The target was the pentacotripeptide-repeat region of a PRORP domain-containing protein from Mesangiospermae.

Target sequence: MPQNGINPNTSTYNTMIAMFCHHRKEQQALQYLKNLENSPYCKPDVQSFYPLLKLYLRDGKTDKCLILLDDMVKKHHLCLDLAAFTLLIHGLCRANNCKWAYQLFREMIRQNIMPKYLTCSLLLKEVKEKNMYDAAAMIEDFMKKMKSS

Starting binder, a nanobody (VHH) numbered sequentially along its chain: QVQLQESGGGLVQPGGSLRLSCAASGFSIRDAIMGWFRQAPGKEREFVAASDFLGLRTNYADSVKGRFTISTDNAKNTVYLQMNSLNSGDTAVYYCAAADLTTDYYDRPEEYDYWGQGTQVTVSS

Predicted structure:
Amino acid sequence: MPQNGINPNTSTYNTMIAMFCHHRKEQQALQYLKNLENSPYCKPDVQSFYPLLKLYLRDGKTDKCLILLDDMVKKHHLCLDLAAFTLLIHGLCRANNCKWAYQLFREMIRQNIMPKYLTCSLLLKEVKEKNMYDAAAMIEDFMKKMKSS
Amino acid sequence: QVQLQESGGGLVQPGGSLRLSCAASGFSIRDAIMGWFRQAPGKEREFVAASDFLGLRTNYADSVKGRFTISTDNAKNTVYLQMNSLNSGDTAVYYCAAADLTTDYYDRPEEYDYWGQGTQVTVSS
Repeated sequence: MPQNGINPNTSTYNTMIAMFCHHRKEQQALQYLKNLENSPYCKPDVQSFYPLLKLYLRDGKTDKCLILLDDMVKKHHLCLDLAAFTLLIHGLCRANNCKWAYQLFREMIRQNIMPKYLTCSLLLKEVKEKNMYDAAAMIEDFMKKMKSS
Repeated sequence: QVQLQESGGGLVQPGGSLRLSCAASGFSIRDAIMGWFRQAPGKEREFVAASDFLGLRTNYADSVKGRFTISTDNAKNTVYLQMNSLNSGDTAVYYCAAADLTTDYYDRPEEYDYWGQGTQVTVSS
């Protein structure tokens, strides 16, 4: 744990959380996140959660990923950015949860955060393989608009 | 076996508040659109509110916007409807329901595969 003055900041916690997640030390990472959440001096940001989201998605633990997202959105009122949406959509597709990937894709568009073309292409393939025809049509229409703009 | 069990209904004065609960079993609310509908005597069942687990896609009927709030509790696998500023037009049987997560038709009763038995809310002057 890095030593600083009296009060560690969010960046210090985020560095420790990321380090423990890199070494697959989930419990230690969660403990640092809990300490950050309870700190009277600083608050979590989206970077506090990214390494745990990545770890859970890599391990196919989509339930833990969704619970962590609930904390981010409801408890901490954090807005997902392009990097977070991209990570989640790709990871949920790999974890065979394309229904949630599609839900996040729709929310990304609703927030006017533009999906990358490769994200659209990946999701389209996944929803077609799952016979989600209405979702496929929506994504295809969106991709046509991307090309014409 | 999928089951939805509503509770929290009752008699309330105009301007009052109630919180309805809907405990789900046999599936995770994380994987569904959860909705509330209501039906007054002699009327068709009408949409009240719906949300995904994260609250990212939350919708309300115009008649309840600003007064009602849908929310979830993961640990209890439970959905709530907080009803504030109640009036006589809110008197109805309230039903909890679950639909496919990806539906665009969250306000149509026929899109919901599972329904609770309902709980009565009565607003009396």

All structures and changes in binding described here came from computational predictions, and none was measured in the lab.

## Trial 1: Positions 30 and 106

With the binder's arginine 30 changed to isoleucine and its tyrosine 106 to isoleucine, predicted binding went up. Arg30, in CDR1, had formed a salt bridge with the target's Asp63. Ile30 gave up that bridge but still lay against Asp63, kept the backbone hydrogen bond to the target's Trp100, and added contacts with Leu66 and Ile67, a greasy helical patch well suited to a hydrocarbon side chain. Position 106, in CDR3, had no stable target contact before or after.

Elsewhere, the binder's Phe53 reached target Ile67, and its Asp31 came near the like-charged Asp63. The target's Gln103 lost contact with binder Asp52 and Arg57 but gained a hydrogen bond to the backbone of Leu101. Better nonpolar packing may explain the gain, though neither change was tested alone. This variant became the template, the best design so far and the basis for the next change.

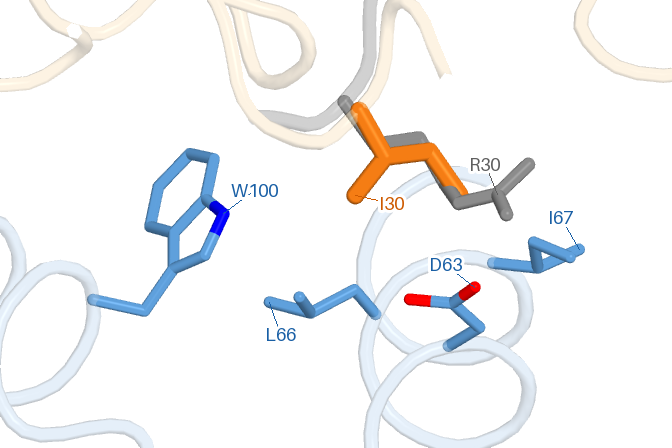
Arginine 30 to isoleucine, with the old side chain in gray, the new one in orange, and target Asp63, Leu66, Ile67 and Trp100 in blue. Throughout, dashed lines are the polar contacts of just the one model drawn; the discussion ignores those that don't recur across predictions.

## Trial 2: Position 54

Changing leucine 54 to aspartate severely undermined the modelled interaction. Leu54, in CDR2, had nestled against the target's Leu69, Asp70 and Trp100, whereas the variant could not be placed on the target with confidence. A carboxylate here would probably be shielded from water by nonpolar neighbors and repelled by Asp70. The template stayed as it was.

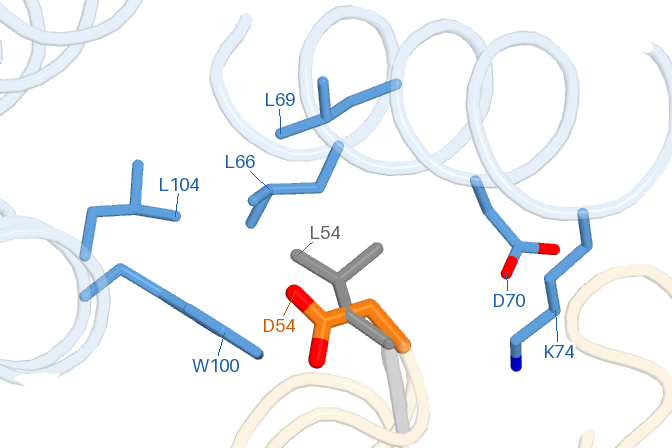
Leucine 54 to aspartate, laid onto the template's pose, with target residues including Leu69, Asp70 and Trp100.

## Trial 3: Positions 52 and 56

The variant with aspartate 52 changed to tryptophan and leucine 56 to phenylalanine showed a large loss of predicted affinity. In the template, these CDR2 residues rested on the target's Trp100 and Glu107, respectively. No reliable complex emerged for the variant. Two bulkier side chains may have crowded the loop, but the loss could not be assigned to either one. Neither was kept.

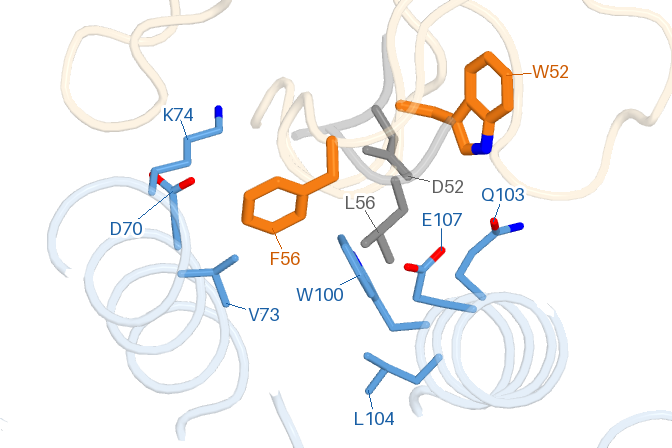
Aspartate 52 to tryptophan and leucine 56 to phenylalanine, with target residues including Trp100, Gln103 and Glu107.

## Trial 4: Position 52

When aspartate 52 alone was changed to proline, predicted binding fell sharply. Asp52 had lain against the target's Trp100, and with proline the binder's placement became uncertain. Proline restricts the backbone and lacks an amide hydrogen, so it may have distorted the loop that presents Phe53 and Leu54. The template kept its aspartate.

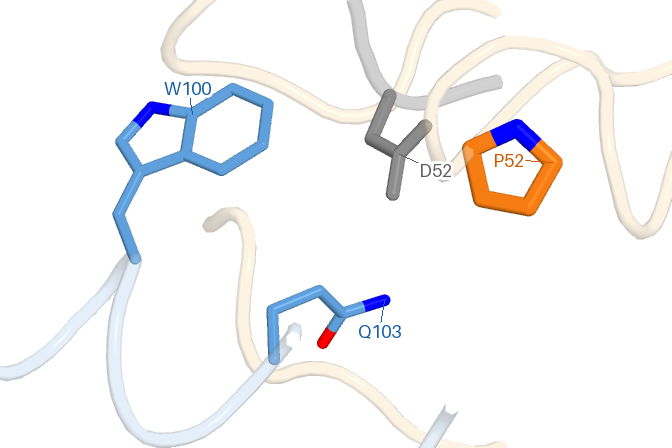
Aspartate 52 to proline, beside target Trp100 and Gln103.

## Trial 5: Position 55

The change of glycine 55 to serine reinforced the modelled interaction. Gly55, in CDR2, had only grazed the target's Lys74, while Ser55 formed a hydrogen bond with it. A small hydroxyl group can accept a hydrogen bond from lysine while taking up little room, which plausibly accounts for the gain. Ser55 entered the template.

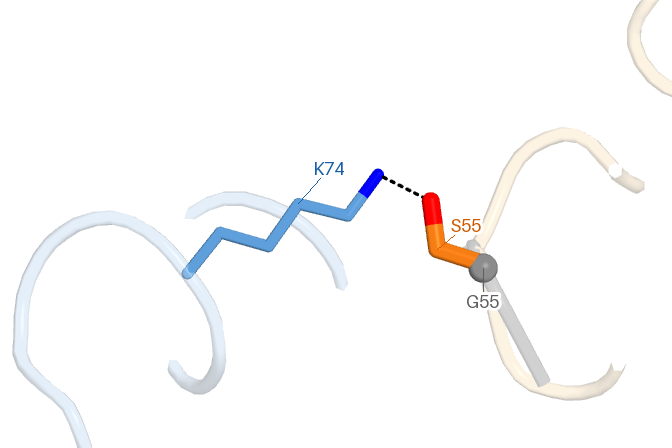
Glycine 55 to serine, beside target Lys74.

## Trial 6: Position 53

Changing phenylalanine 53 to alanine brought a steep loss of predicted affinity. The ring of this CDR2 residue had covered the target's Leu66, Ile67 and Asp70, and its backbone had hydrogen-bonded to Lys74. The alanine variant had no dependable binding arrangement. Since alanine offers the same backbone groups, the missing ring was the likely cause: a methyl group cannot cover so much surface. Phe53 was retained.

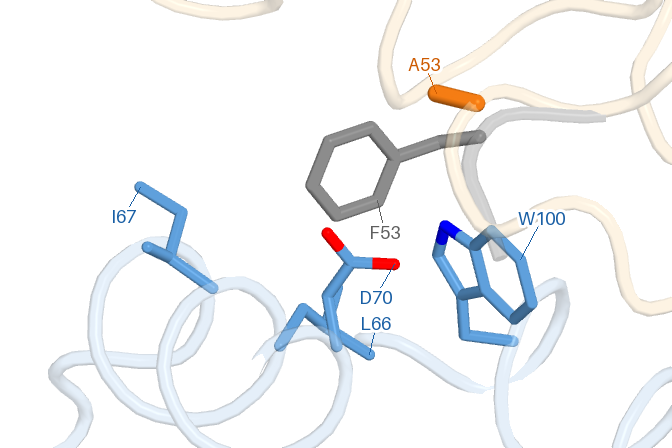
Phenylalanine 53 to alanine, laid onto the template's pose, with target Leu66, Ile67, Asp70 and Trp100.

## Trial 7: Position 100

With the binder's aspartate 100 changed to phenylalanine, predicted binding dropped a long way. Asp100, in CDR3, had made a salt bridge with the target's Lys99, and the variant could not be docked convincingly. Phenylalanine offers lysine no opposite charge, and its bulk may also have been awkward. The change was discarded.

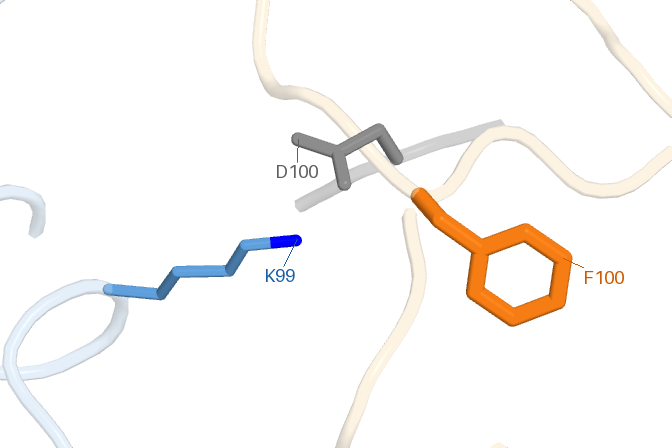
Aspartate 100 to phenylalanine, laid onto the template's pose, with target Lys99.

## Trial 8: Position 101

Changing leucine 101 to isoleucine greatly weakened the modelled interaction. Leu101, in CDR3, had leaned on the target's Lys99 and Trp100. Ile101 touched both and Gln103 as well, so the contacts did not explain the loss. Isoleucine branches closer to the backbone, which might have strained the loop despite the similar chemistry. The template kept leucine.

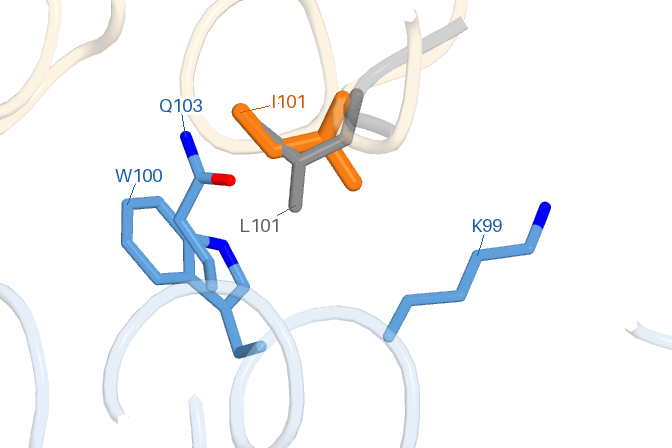
Leucine 101 to isoleucine, with target Lys99, Trp100 and Gln103.

## Trial 9: Position 100

The change of the binder's aspartate 100 to glycine gave a large loss of predicted affinity. The salt bridge to the target's Lys99 vanished, and Gly100 made no lasting contact in its place. Glycine may have loosened the loop, but what it shared with phenylalanine was the lack of a negative charge, which pointed to that charge as the important feature. Asp100 stayed.

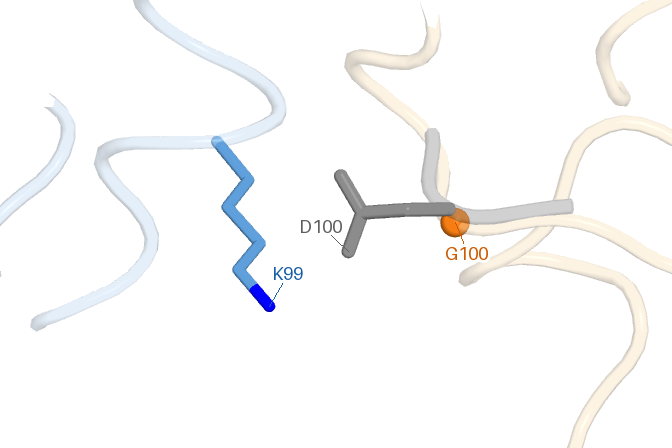
Aspartate 100 to glycine, beside target Lys99.

## Trial 10: Position 111

When glutamate 111 was changed to lysine, predicted binding rose. This CDR3 position made no steady contact with the target in either form, so the contacts left the gain unexplained. Reversing a charge could have affected the loop's shape or longer-range electrostatics, but that was conjecture. Lys111 was carried into the template.

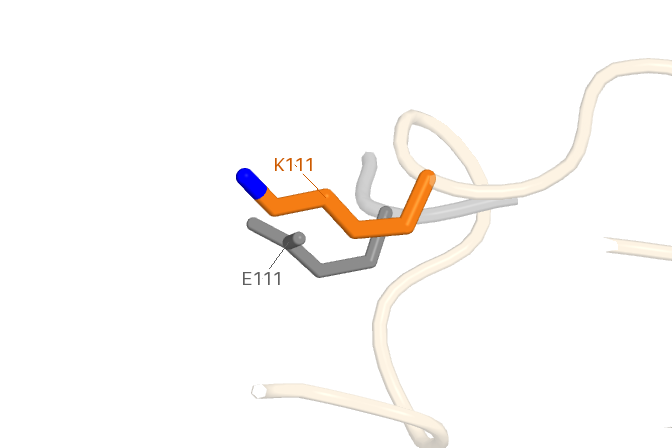
Glutamate 111 to lysine, with no target residue close enough to be drawn.

## Trial 11: Position 102

Changing the binder's threonine 102 to valine left the modelled interaction essentially undisturbed. Thr102, in CDR3, had sat against the target's Lys99 and Tyr102. Val102 kept both contacts and added one with Met132. The two side chains are nearly the same shape, which suggested that fit mattered more here than the hydroxyl group. The extra contact brought no clear benefit, and the template kept threonine.

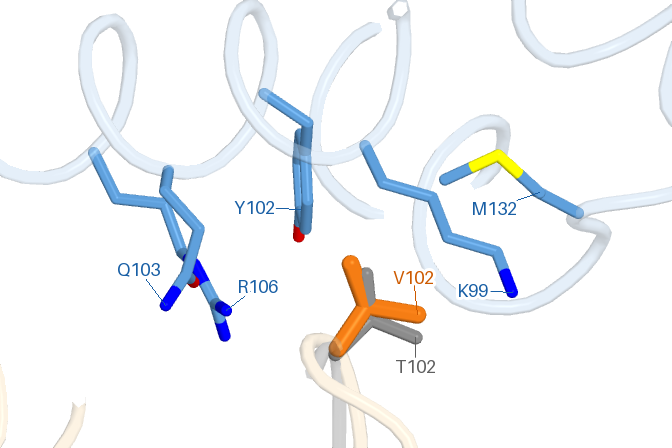
Threonine 102 to valine, with target residues including Lys99, Tyr102 and Met132.

## Trial 12: Position 31

The variant with aspartate 31 changed to serine roughly matched the template in predicted affinity. Asp31, in CDR1, had been close to the target's Asp63, another negative charge. Ser31 removed that pairing and just brushed Trp100. Any repulsion had apparently been mild, perhaps because water screened it. The change was not adopted.

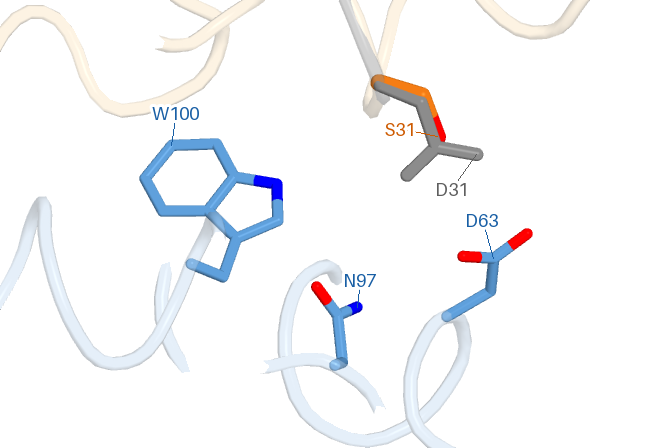
Aspartate 31 to serine, with target Asp63, Asn97 and Trp100.

## Trial 13: Position 100

With the binder's aspartate 100 changed to glutamate, predicted binding stayed about level. Glu100 preserved the salt bridge to the target's Lys99, and its longer side chain also lay against that lysine. Set beside phenylalanine and glycine, this supported the inference that the position needed a carboxylate and could accept either length. Aspartate remained in the template.

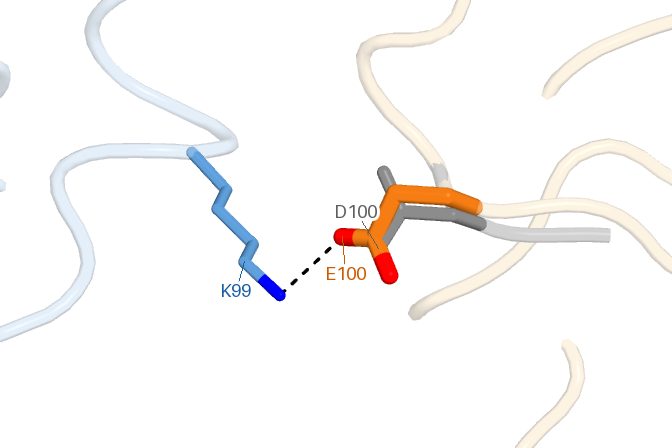
Aspartate 100 to glutamate, beside target Lys99.

## Trial 14: Position 57

Changing arginine 57 to glutamine badly undermined the modelled interaction. Arg57, in CDR2, had pressed against the target's Arg106 despite their shared positive charge. Gln57 only skimmed Gln103, Arg106 and Glu107. Farther away, the binder's Ile30 and Asn74 lost contact with target Ile67, and the backbone of Leu101 lost its hydrogen bond to Gln103. Arginines can stack through their flat guanidinium groups, and such packing may have steadied the whole interface by more than the repulsion cost. Arg57 was kept.

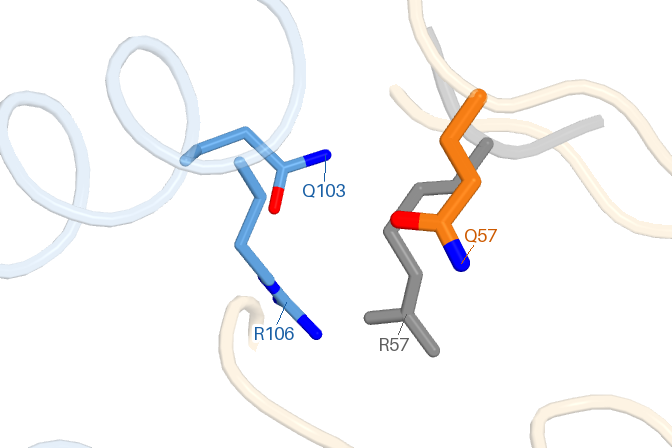
Arginine 57 to glutamine, with target Gln103 and Arg106.

## Trial 15: Position 57

The change of arginine 57 to tyrosine gave a loss of predicted affinity, though a smaller one than glutamine had. Tyr57 retained the packing on the target's Arg106, added packing on Gln103, and made backbone-directed hydrogen bonds to the target's Gln103 and Glu107. A large, flat group may have partly replaced arginine, but these contacts did not reveal why it still fell short. The template was unchanged.

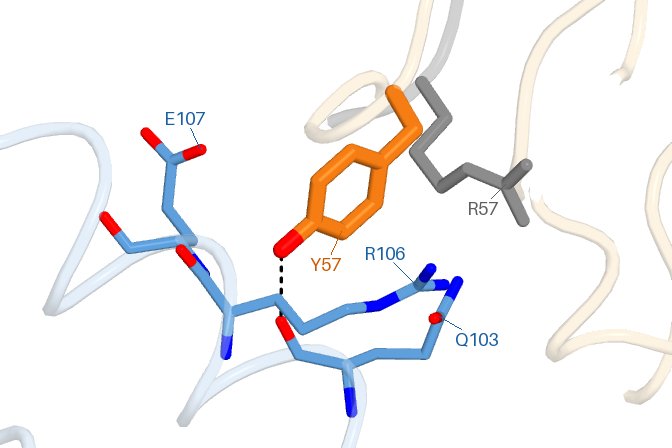
Arginine 57 to tyrosine, with target Gln103, Arg106 and Glu107.

## Trial 16: Positions 30 and 52

With isoleucine 30 changed to valine and aspartate 52 to asparagine, predicted binding went far down. Val30 kept the backbone hydrogen bond to the target's Trp100 but no longer packed against Asp63, Leu66 or Ile67. Asn52 rested on Trp100 as aspartate had. The binder's Phe53 also lost target Leu66 and Ile67, and the target's Lys74 traded its hydrogen bond with Ser55 for one with framework Thr72. The nonpolar patch thus lost much of its cover, though the shorter side chain at 30 and the missing charge at 52 could each have contributed. Both changes were dropped.

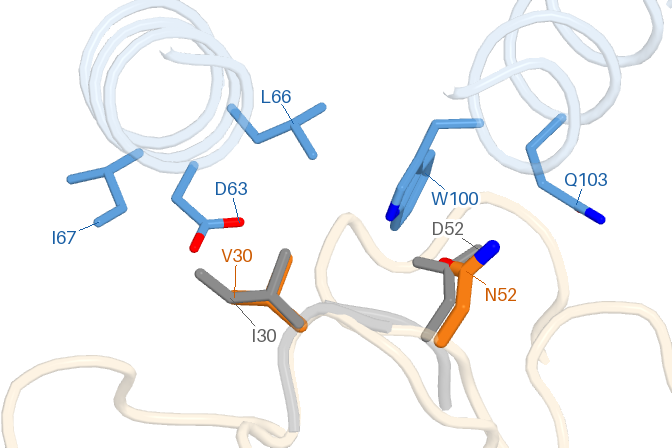
Isoleucine 30 to valine and aspartate 52 to asparagine, with target Asp63, Leu66, Ile67, Trp100 and Gln103.

## Trial 17: Position 33

Changing isoleucine 33 to methionine strengthened the modelled interaction. Ile33, in CDR1, had made no steady target contact, while Met33 lightly touched the target's Gln103. So faint a contact hardly explained the gain, and the longer, more flexible side chain may also have settled the neighboring loops. Met33 joined the template.

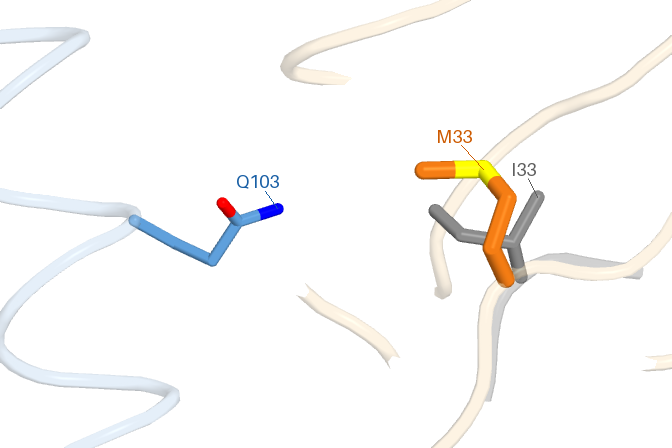
Isoleucine 33 to methionine, beside target Gln103.

## The resulting design

The best design overall carried Ile30, Met33, Ser55, Ile106 and Lys111. Its predicted binding was far better than that of the starting nanobody, and its interface was modelled with confidence.

Final sequence: QVQLQESGGGLVQPGGSLRLSCAASGFSIIDAMMGWFRQAPGKEREFVAASDFLSLRTNYADSVKGRFTISTDNAKNTVYLQMNSLNSGDTAVYYCAAADLTTDYIDRPEKYDYWGQGTQVTVSS

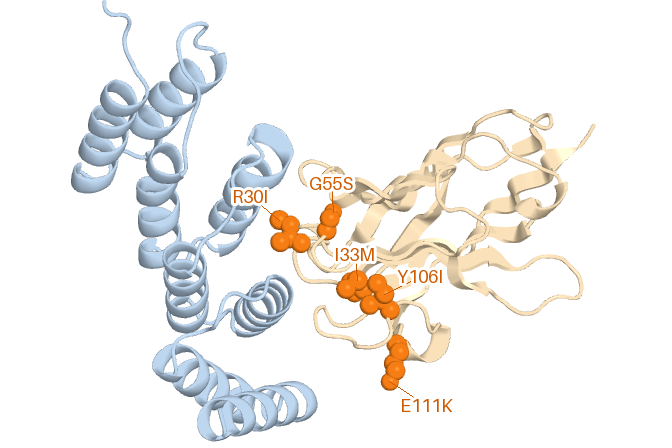
The whole final complex, with the target in pale blue, the binder in pale orange, and the side chains that differ from the start as orange spheres.

## What the target wanted

The predictions favored substantial nonpolar side chains over the target's Leu66, Ile67, Leu69 and Trp100, supplied by the binder's Ile30, Phe53 and Leu54. They also favored leucine at binder position 101, against target Lys99, Trp100 and Gln103, where even isoleucine was a poor substitute.

Among the polar contacts, the models preferred an acidic residue at binder position 100 for the target's Lys99, serine at 55 for its Lys74, and arginine at 57 against its Arg106. The binder's Asp104 also formed a salt bridge with Arg106 but was never varied. Every variant that replaced the binder's Asp52 fared much worse, although only proline was tested alone. Binder positions 31 and 102 tolerated serine and valine, respectively, while Met33 and Lys111 helped with little or no direct contact.

The predictions argued against placing a negative charge at binder position 54, removing the ring at 53, putting proline at 52, or giving up the carboxylate at 100. They also cautioned against removing Arg57 merely because it faced a like charge.